Fitting a nanobody to a cytotoxic translational repressor from Methanomicrobiales

The site on this toxin-antitoxin protein posed a mixed chemical problem. A strand with exposed backbone groups lay beside helices on which hydrophobic side chains were interspersed with charged ones. A binder had to cover the nonpolar surface without leaving polar groups buried and unpaired. All structures and binding effects described here came from computational prediction, and none was measured.

Target sequence: MPYTVIWTEKALKNLKKLPRETAARIVAAVERTRANPLDHLHPLRGSPYFKLRVGNYRVILDLRKKAMIVYVIKVGKRENVYDRI

Starting nanobody sequence: QVQLQESGGGLVQAGGSLRLSCAASGTTSRILFWGWYRQAPGKEREFVATILIGDLTVYADSVKGRFTISRDNAKNTVYLQMNSLKPEDTAVYYCAVQLLSDPARAYWGQGTQVTVSS

In silico complex, binder last:
């Protein structure tokens, strides 16, 4: 059973600020992880969160294995996405 | 109770077209996300298309240029127009939604069968 993807309001606001093509690539990348999230996601050191790389962007995710849910927490450029985690 | 009802599936020859519908009932909430997913026998459920609030549309590479997602807010309904269908498109198609009123949860329909014969 693939994971359910839930977009937080913060992540949706982050997407709205991006060019349409970039936002679409990020959403597609997140959707490709649902079958096997651990194959695509890398742990974020010092945090319970994971990251997914999409070009110069990073997606911060909370993986809930028991519930089979992936929460998309934040989207941003690699140089500032980790601020205020 | 939030309910999603898919319709419009059926048997079609390769090269043909189908239009799927998914109507949401039991809620007055704004919908943040509509998605279409599909599952072929013996395979995992896979992403097909999504339309997010603000009308951002995203497609799986395998359906780009052939499928179009759209919505009608007055009818609380999402559509998937499927053109140039291939046998590989044969699957049960599911819709899913994320509501503003319940953002930590996704709701799923029961699915509609699409069969594409060669």
């Amino acid at each position: 059973m693939p994971y359910t993807v839930i977009w937080t309001e913060k992540a949706l606001k982050n997407l709205k600020k991006l060019p349409r093509e970039t936002a679409a690539r990020i959403v597609a990348a997140v959707e490709r992880t649902r079958a096997n999230p651990l194959d695509h996601l890398h742990p974020l050191r010092g945090s319970p969160y994971f990251k997914l790389r999409v070009g110069n962007y990073r997606v911060i995710l909370d993986l809930r294995k028991k519930a089979m849910i992936v929460y998309v927490i934040k989207v941003g450029k690699r140089e500032n996405v980790y601020d205020r985690i | 109770q939030v309910q999603l009802q898919e319709s419009g599936g059926g048997l079609v020859q390769a090269g043909g077209s189908l239009r799927l519908s998914c109507a949401a009932s039991g809620t007055t909430s704004r919908i943040l996300f509509w998605g279409w997913y599909r599952q072929a026998p013996g395979k995992e459920r896979e992403f097909v298309a999504t339309i997010l609030i603000g009308d951002l549309t995203v497609y799986a590479d395998s359906v780009k240029g052939r499928f179009t997602i759209s919505r009608d807010n007055a009818k609380n309904t999402v559509y998937l127009q499927m053109n140039s269908l291939k046998p590989e498109d044969t699957a049960v198609y599911y819709c899913a939604v994320q509501l503003l009123s319940d953002p930590a949860r996704a709701y799923w329909g029961q699915g509609t069968q699409v069969t594409v014969s060669s």

Residues were numbered sequentially along each chain, without an antibody numbering scheme. In the starting model, the nanobody's CDR1 residues L32 and F33 rested on target L12 and W7. In CDR2, L52, L56 and V58 covered the target helix bearing A23, A24, V27 and A28, while D55 made a backbone hydrogen bond to target R20. Framework Y37 hydrogen-bonded to target E31 and R34, and framework R45 and F47 lay against target P2 and E31. Q98 of CDR3 met the target strand at I6 and W7. Every edit was made in the nanobody, and each variant was built on and compared with the current lead, initially this starting design.

The first variant combined L32A in CDR1 with S101G in CDR3, and it ranked higher. Shortening the leucine left only a grazing contact with target L12. S101 had made no consistent contact, whereas G101 formed a backbone hydrogen bond to target E9. Glycine's flexibility may have let the loop approach the glutamate, although the two contributions could not be separated. Both edits entered the current lead.

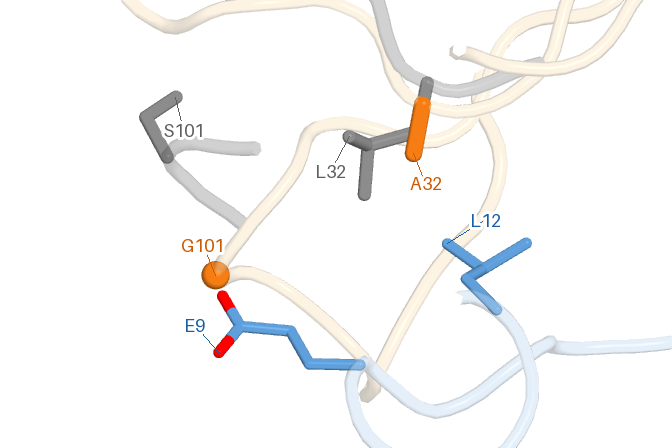
L32A and S101G near target E9 and L12, with old side chains in gray, new ones in orange and target residues in blue. Throughout, dashed lines are the polar contacts of just the one model drawn; a bond that most other predictions lack is treated as absent in the text.

Q98L, in CDR3, was predicted to be strongly deleterious. The glutamine had packed on target I6 and W7 and hydrogen-bonded to the W7 backbone, but with leucine the complex could not be modelled with confidence. A leucine side chain cannot hydrogen-bond, which suggested that this part of the strand needed a polar partner.

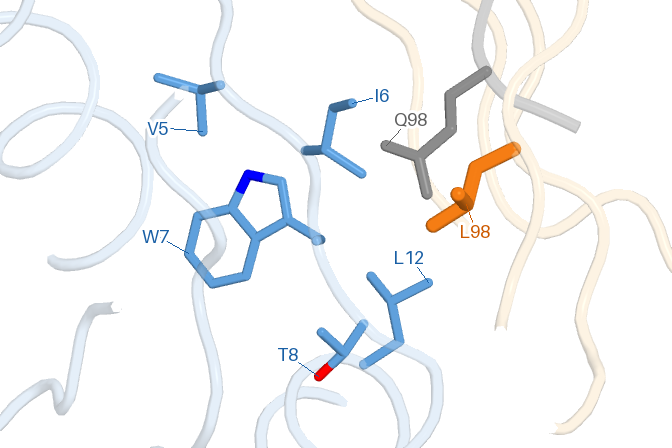
Q98L beside target V5, I6, W7, T8 and L12.

Pairing Q98L with A106V, also in CDR3, gave a far poorer predicted binder. A106 had only brushed target T4 and I6, and no reliable pose showed what valine did there. Since Q98L alone had caused a large drop, the result said little about position 106.

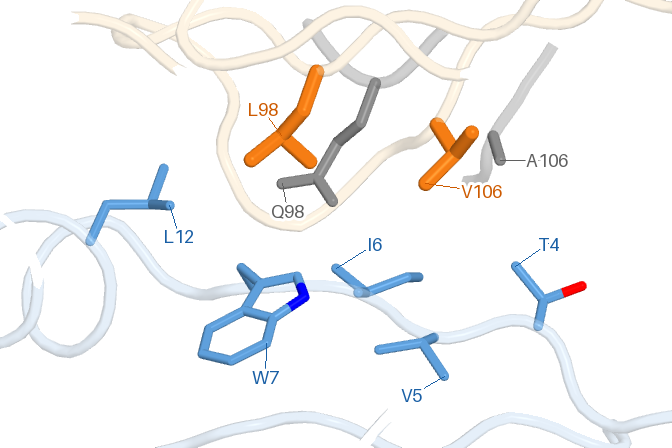
Q98L and A106V with target T4, V5, I6, W7 and L12.

With L56F in CDR2 and R105V in CDR3, predicted binding was much weaker. L56 had sat on target A23 and A24, and R105 had just reached target I6. The variant's placement was uncertain, so either a bulky ring against the helix or the loss of the arginine could have been responsible.

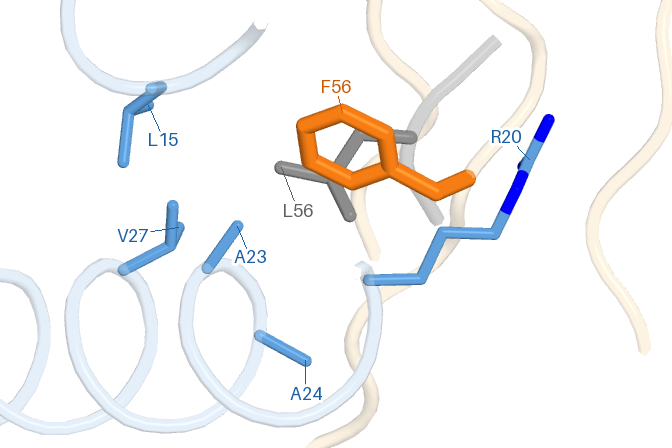
L56F near target L15, R20, A23, A24 and V27.

The CDR2 edit L52F was predicted to be roughly neutral. Leucine had packed only on target V27, while phenylalanine also reached W7, L12 and L15. The ring suited this hydrophobic patch chemically, but the wider contact brought no clear gain, and the current lead kept its leucine.

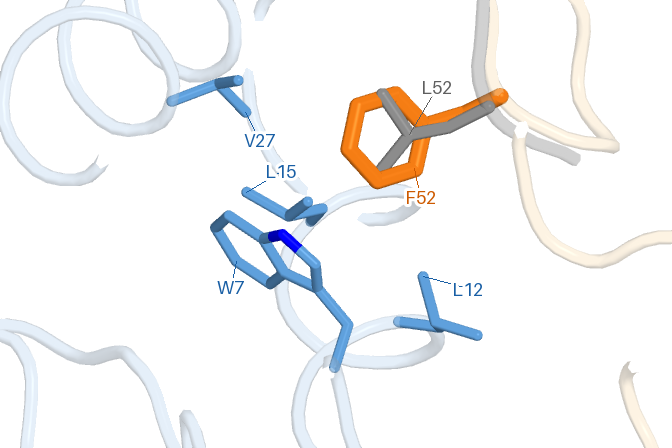
L52F among target W7, L12, L15 and V27.

Q98N ranked far lower. Asparagine retained the amide on a side chain one carbon shorter, and the model no longer settled on a dependable pose. Polarity alone therefore seemed insufficient, and the amide probably needed glutamine's reach to meet the backbone of target W7.

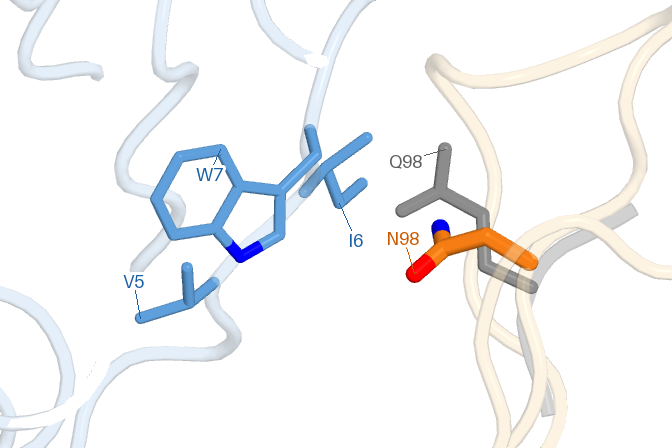
Q98N beside target V5, I6 and W7.

G101Q left predicted binding about the same. The backbone hydrogen bond to target E9 disappeared, and the glutamine found no lasting contact. That bond thus appeared dispensable, which cautioned against crediting it for the first variant's gain. G101 was retained.

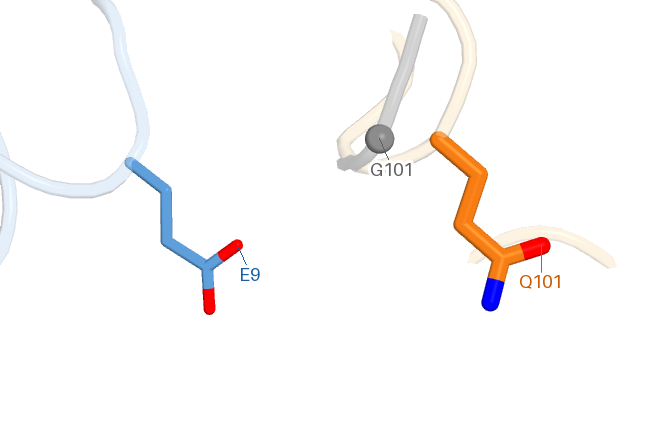
G101Q near target E9.

L56F together with the CDR3 edit L100F was predicted to weaken binding greatly. F56 lay on target R20 and A23, giving up the leucine's contact with A24, while F100 packed on target E9 as L100 had. Both variants containing F56 had now ranked far lower, hinting that the ring fitted the helix poorly, but neither had tested it alone.

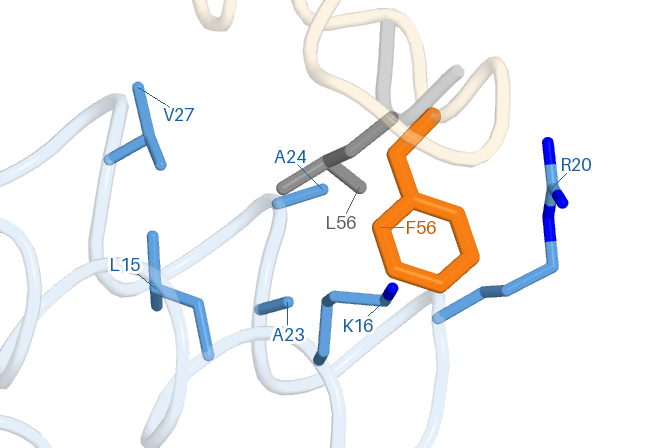
L56F with target L15, K16, R20, A23, A24 and V27.

On its own, A106V was predicted to be beneficial. Alanine's glancing contacts with target T4 and I6 gave way to firm packing on T4. The added methyl groups plausibly closed a small gap against the strand, a benefit that had not been visible alongside Q98L. V106 joined the current lead.

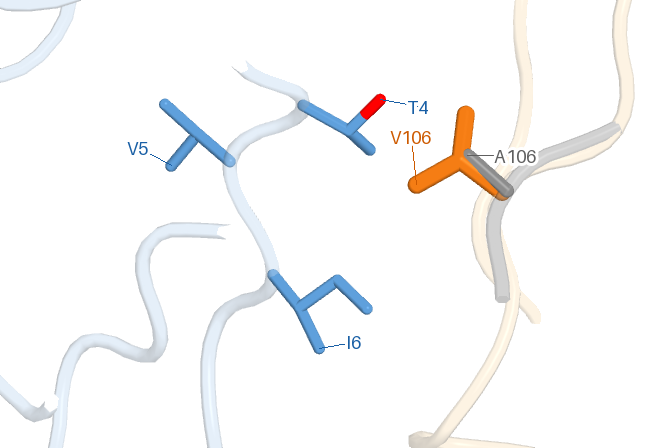
A106V beside target T4, V5 and I6.

Q98M made a much poorer predicted binder. Methionine packed on target I6 and W7, but the hydrogen bond to the W7 backbone was gone, as was the contact between nanobody F33 and W7. A side chain of similar length evidently could not stand in for the amide.

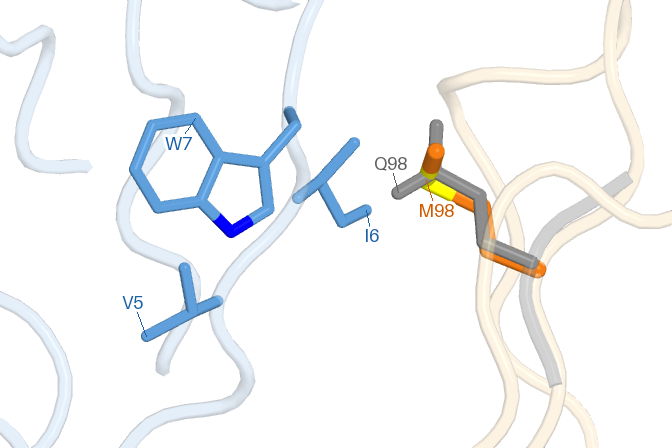
Q98M against target V5, I6 and W7.

Combining L56I with Q98M also ranked far lower. No trustworthy pose remained to compare with the packing of L56 on target A23 and A24, or with the hydrogen bond from Q98. Because Q98M had been very costly by itself, the effect of isoleucine stayed unresolved.

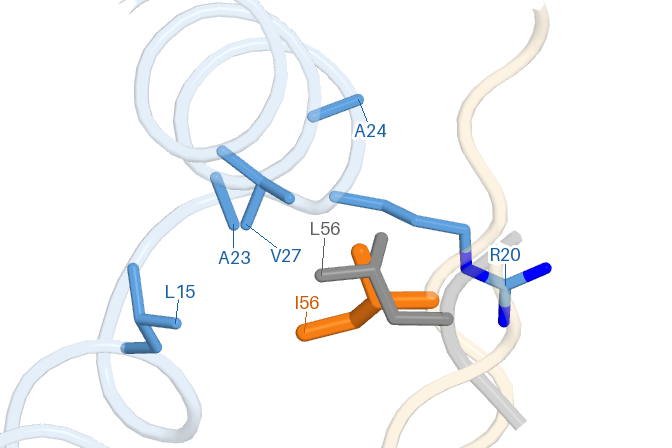
L56I near target L15, R20, A23, A24 and V27.

Predicted binding was much weaker after V58L in CDR2. Valine had nestled against target A24, V27 and A28, whereas the leucine variant could not be placed with confidence. Small alanines allow a partner to come close to a helix, and this close fit may have depended on valine's particular shape.

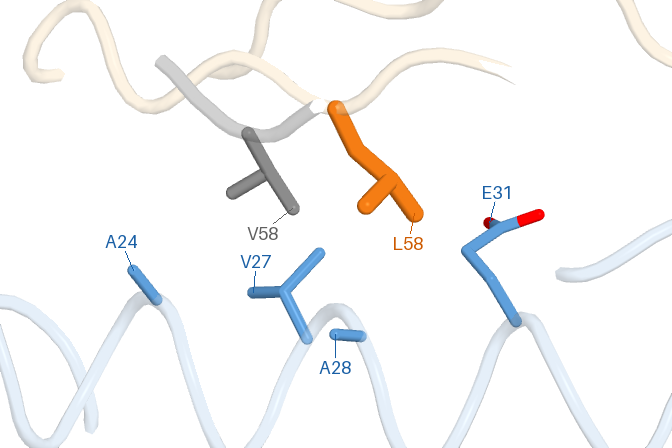
V58L with target A24, V27, A28 and E31.

V58P with L100V was predicted to be highly deleterious. Proline stayed on target A24 and V27 but lost A28, which nanobody F47 now contacted. V100 lost the leucine's faint contact with target L12. Proline removes a backbone NH and restricts the chain, so it may have distorted the fit, though the edit at position 100 could also have contributed.

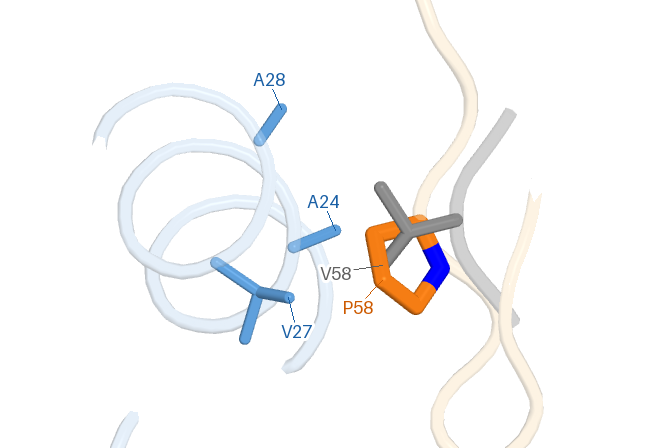
V58P against target A24, V27 and A28.

L52F was tried again, now with V106 present, and was predicted to strengthen binding. As before, the ring extended the contact from target V27 to W7, L12 and L15, bridging strand and helices. Filling that hydrophobic patch was a plausible source of the gain, but the contacts did not explain why it appeared only in this background. F52 was carried into the current lead.

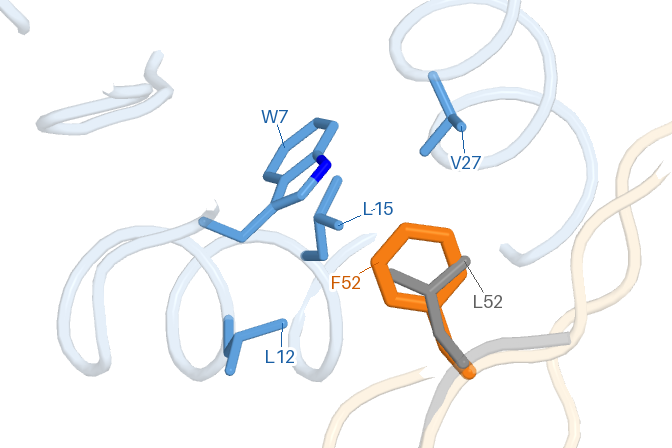
L52F with target W7, L12, L15 and V27.

I53D in CDR2 and A104P in CDR3 together gave a better predicted binder. I53 had lacked a stable partner, and the aspartate formed a salt bridge with target K16. A104 had skimmed target I6 and Y71, whereas proline packed on I6, which nanobody V106 now also engaged. Charge pairing and a stiffer, better-seated loop were both plausible causes, and neither was isolated. The current lead took both edits.

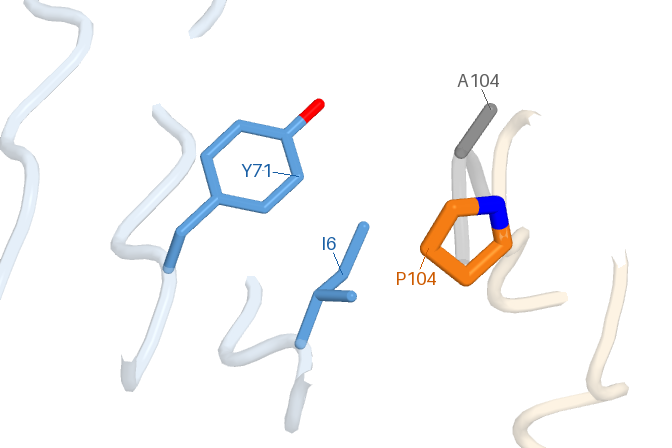
A104P near target I6 and Y71.

L56Q was predicted to weaken binding sharply. Leucine had packed on target R20, A23 and A24, but glutamine left these and only grazed L15 and K16. This single edit suggested that the alanines and the aliphatic stem of the arginine were better served by a nonpolar partner.

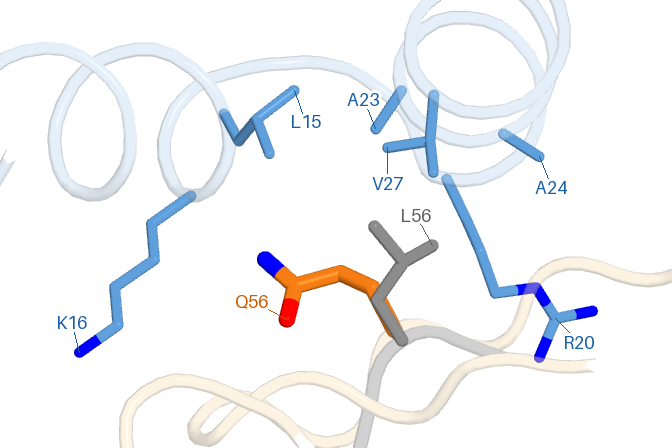
L56Q with target L15, K16, R20, A23, A24 and V27.

The neighbouring edit T57E was predicted to be essentially neutral. Threonine had lightly touched target R20 and A24, and glutamate kept only the marginal contact with A24. The new charge formed no salt bridge, consistent with a peripheral position, and the edit was not kept.

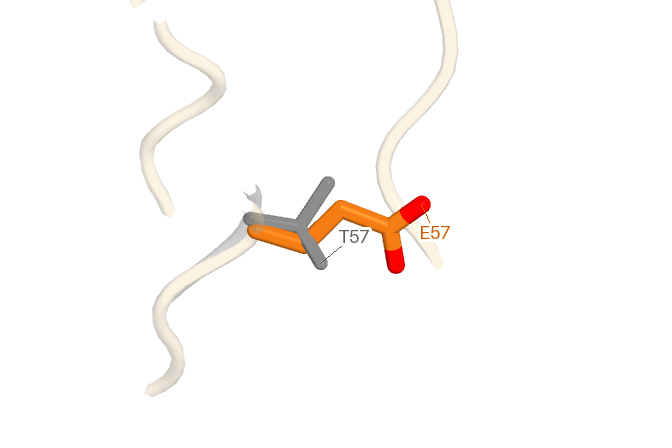
T57E, with no target residue close enough to be drawn.

Q98K ranked much lower. Lysine left target I6 and W7 to pack on V5 and hydrogen-bond to its backbone. Nanobody P104 gained contact with target Y71, but nanobody Y37 lost its packing on E31 and its hydrogen bond to R34. Bonding to a different point on the strand appeared to shift the wider interface unfavorably.

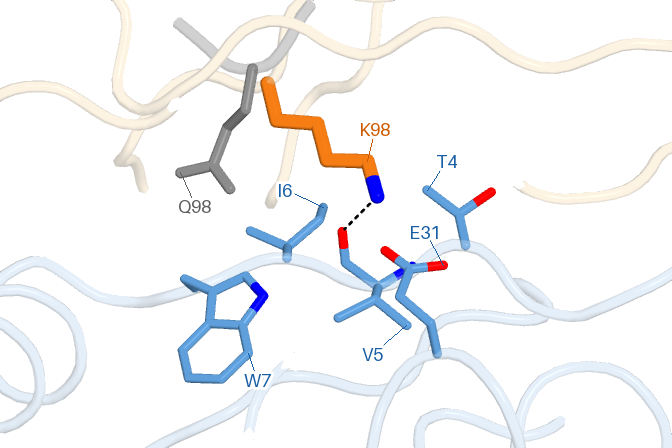
Q98K with target T4, V5, I6, W7 and E31.

F33L in CDR1 with G54D in CDR2 left the ranking about unchanged. L33 still packed on target W7, though nanobody F52 lost its contact there. D54 kept glycine's backbone hydrogen bond to target R20, added a salt bridge to it and packed on K16. An electrostatic gain may have offset poorer packing, or both effects may have been small. Neither edit was adopted.

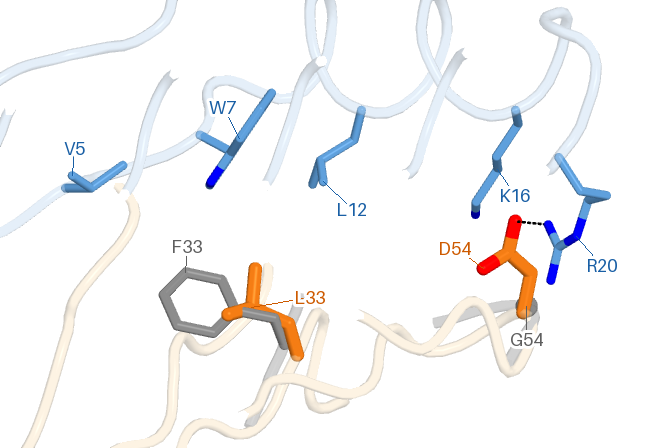
G54D and F33L with target V5, W7, L12, K16 and R20.

The best design overall carried L32A, L52F, I53D, S101G, A104P and A106V. It ranked far higher than the starting nanobody, and its interface was predicted with confidence.

Final nanobody sequence: QVQLQESGGGLVQAGGSLRLSCAASGTTSRIAFWGWYRQAPGKEREFVATIFDGDLTVYADSVKGRFTISRDNAKNTVYLQMNSLKPEDTAVYYCAVQLLGDPPRVYWGQGTQVTVSS

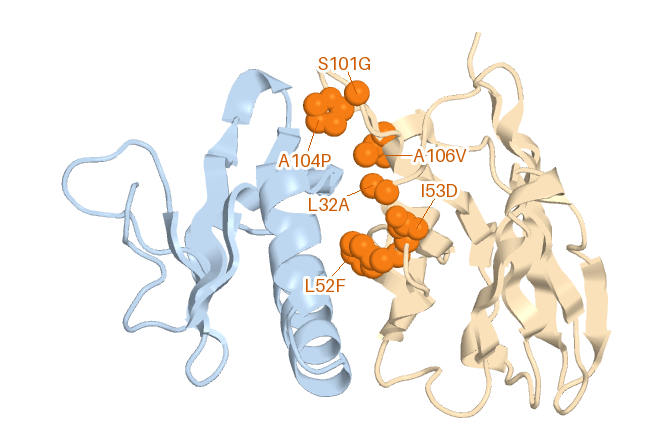
The final complex, with the target in pale blue, the nanobody in pale orange and side chains that differ from the start as orange spheres.

Taken together, the predictions favored a binder that met the target strand with glutamine at position 98, hydrogen-bonded to the W7 backbone. Leucine, methionine, asparagine and lysine were all very costly there. Further along the strand, they favored compact nonpolar side chains on target T4 and I6, namely V106 and, less certainly, P104. On the helix bearing target A23 to A28, they favored keeping binder L56 and V58, and avoiding glutamine at 56 or leucine at 58. Phenylalanine at 56 and proline at 58 were suspect, though tested only with other edits.

The predictions also favored phenylalanine at binder position 52, spanning target W7, L12, L15 and V27, although its benefit depended on the background. Binder F33 on target W7 and Y37 on target E31 and R34 remained part of the best interface. An aspartate at 53 facing target K16 belonged to a favorable pair of edits, while further acidic residues at 54 and 57 brought no net gain in the variants tried. Above all, the models favored preserving the glutamine anchor and the close helix packing, and adding contact around them.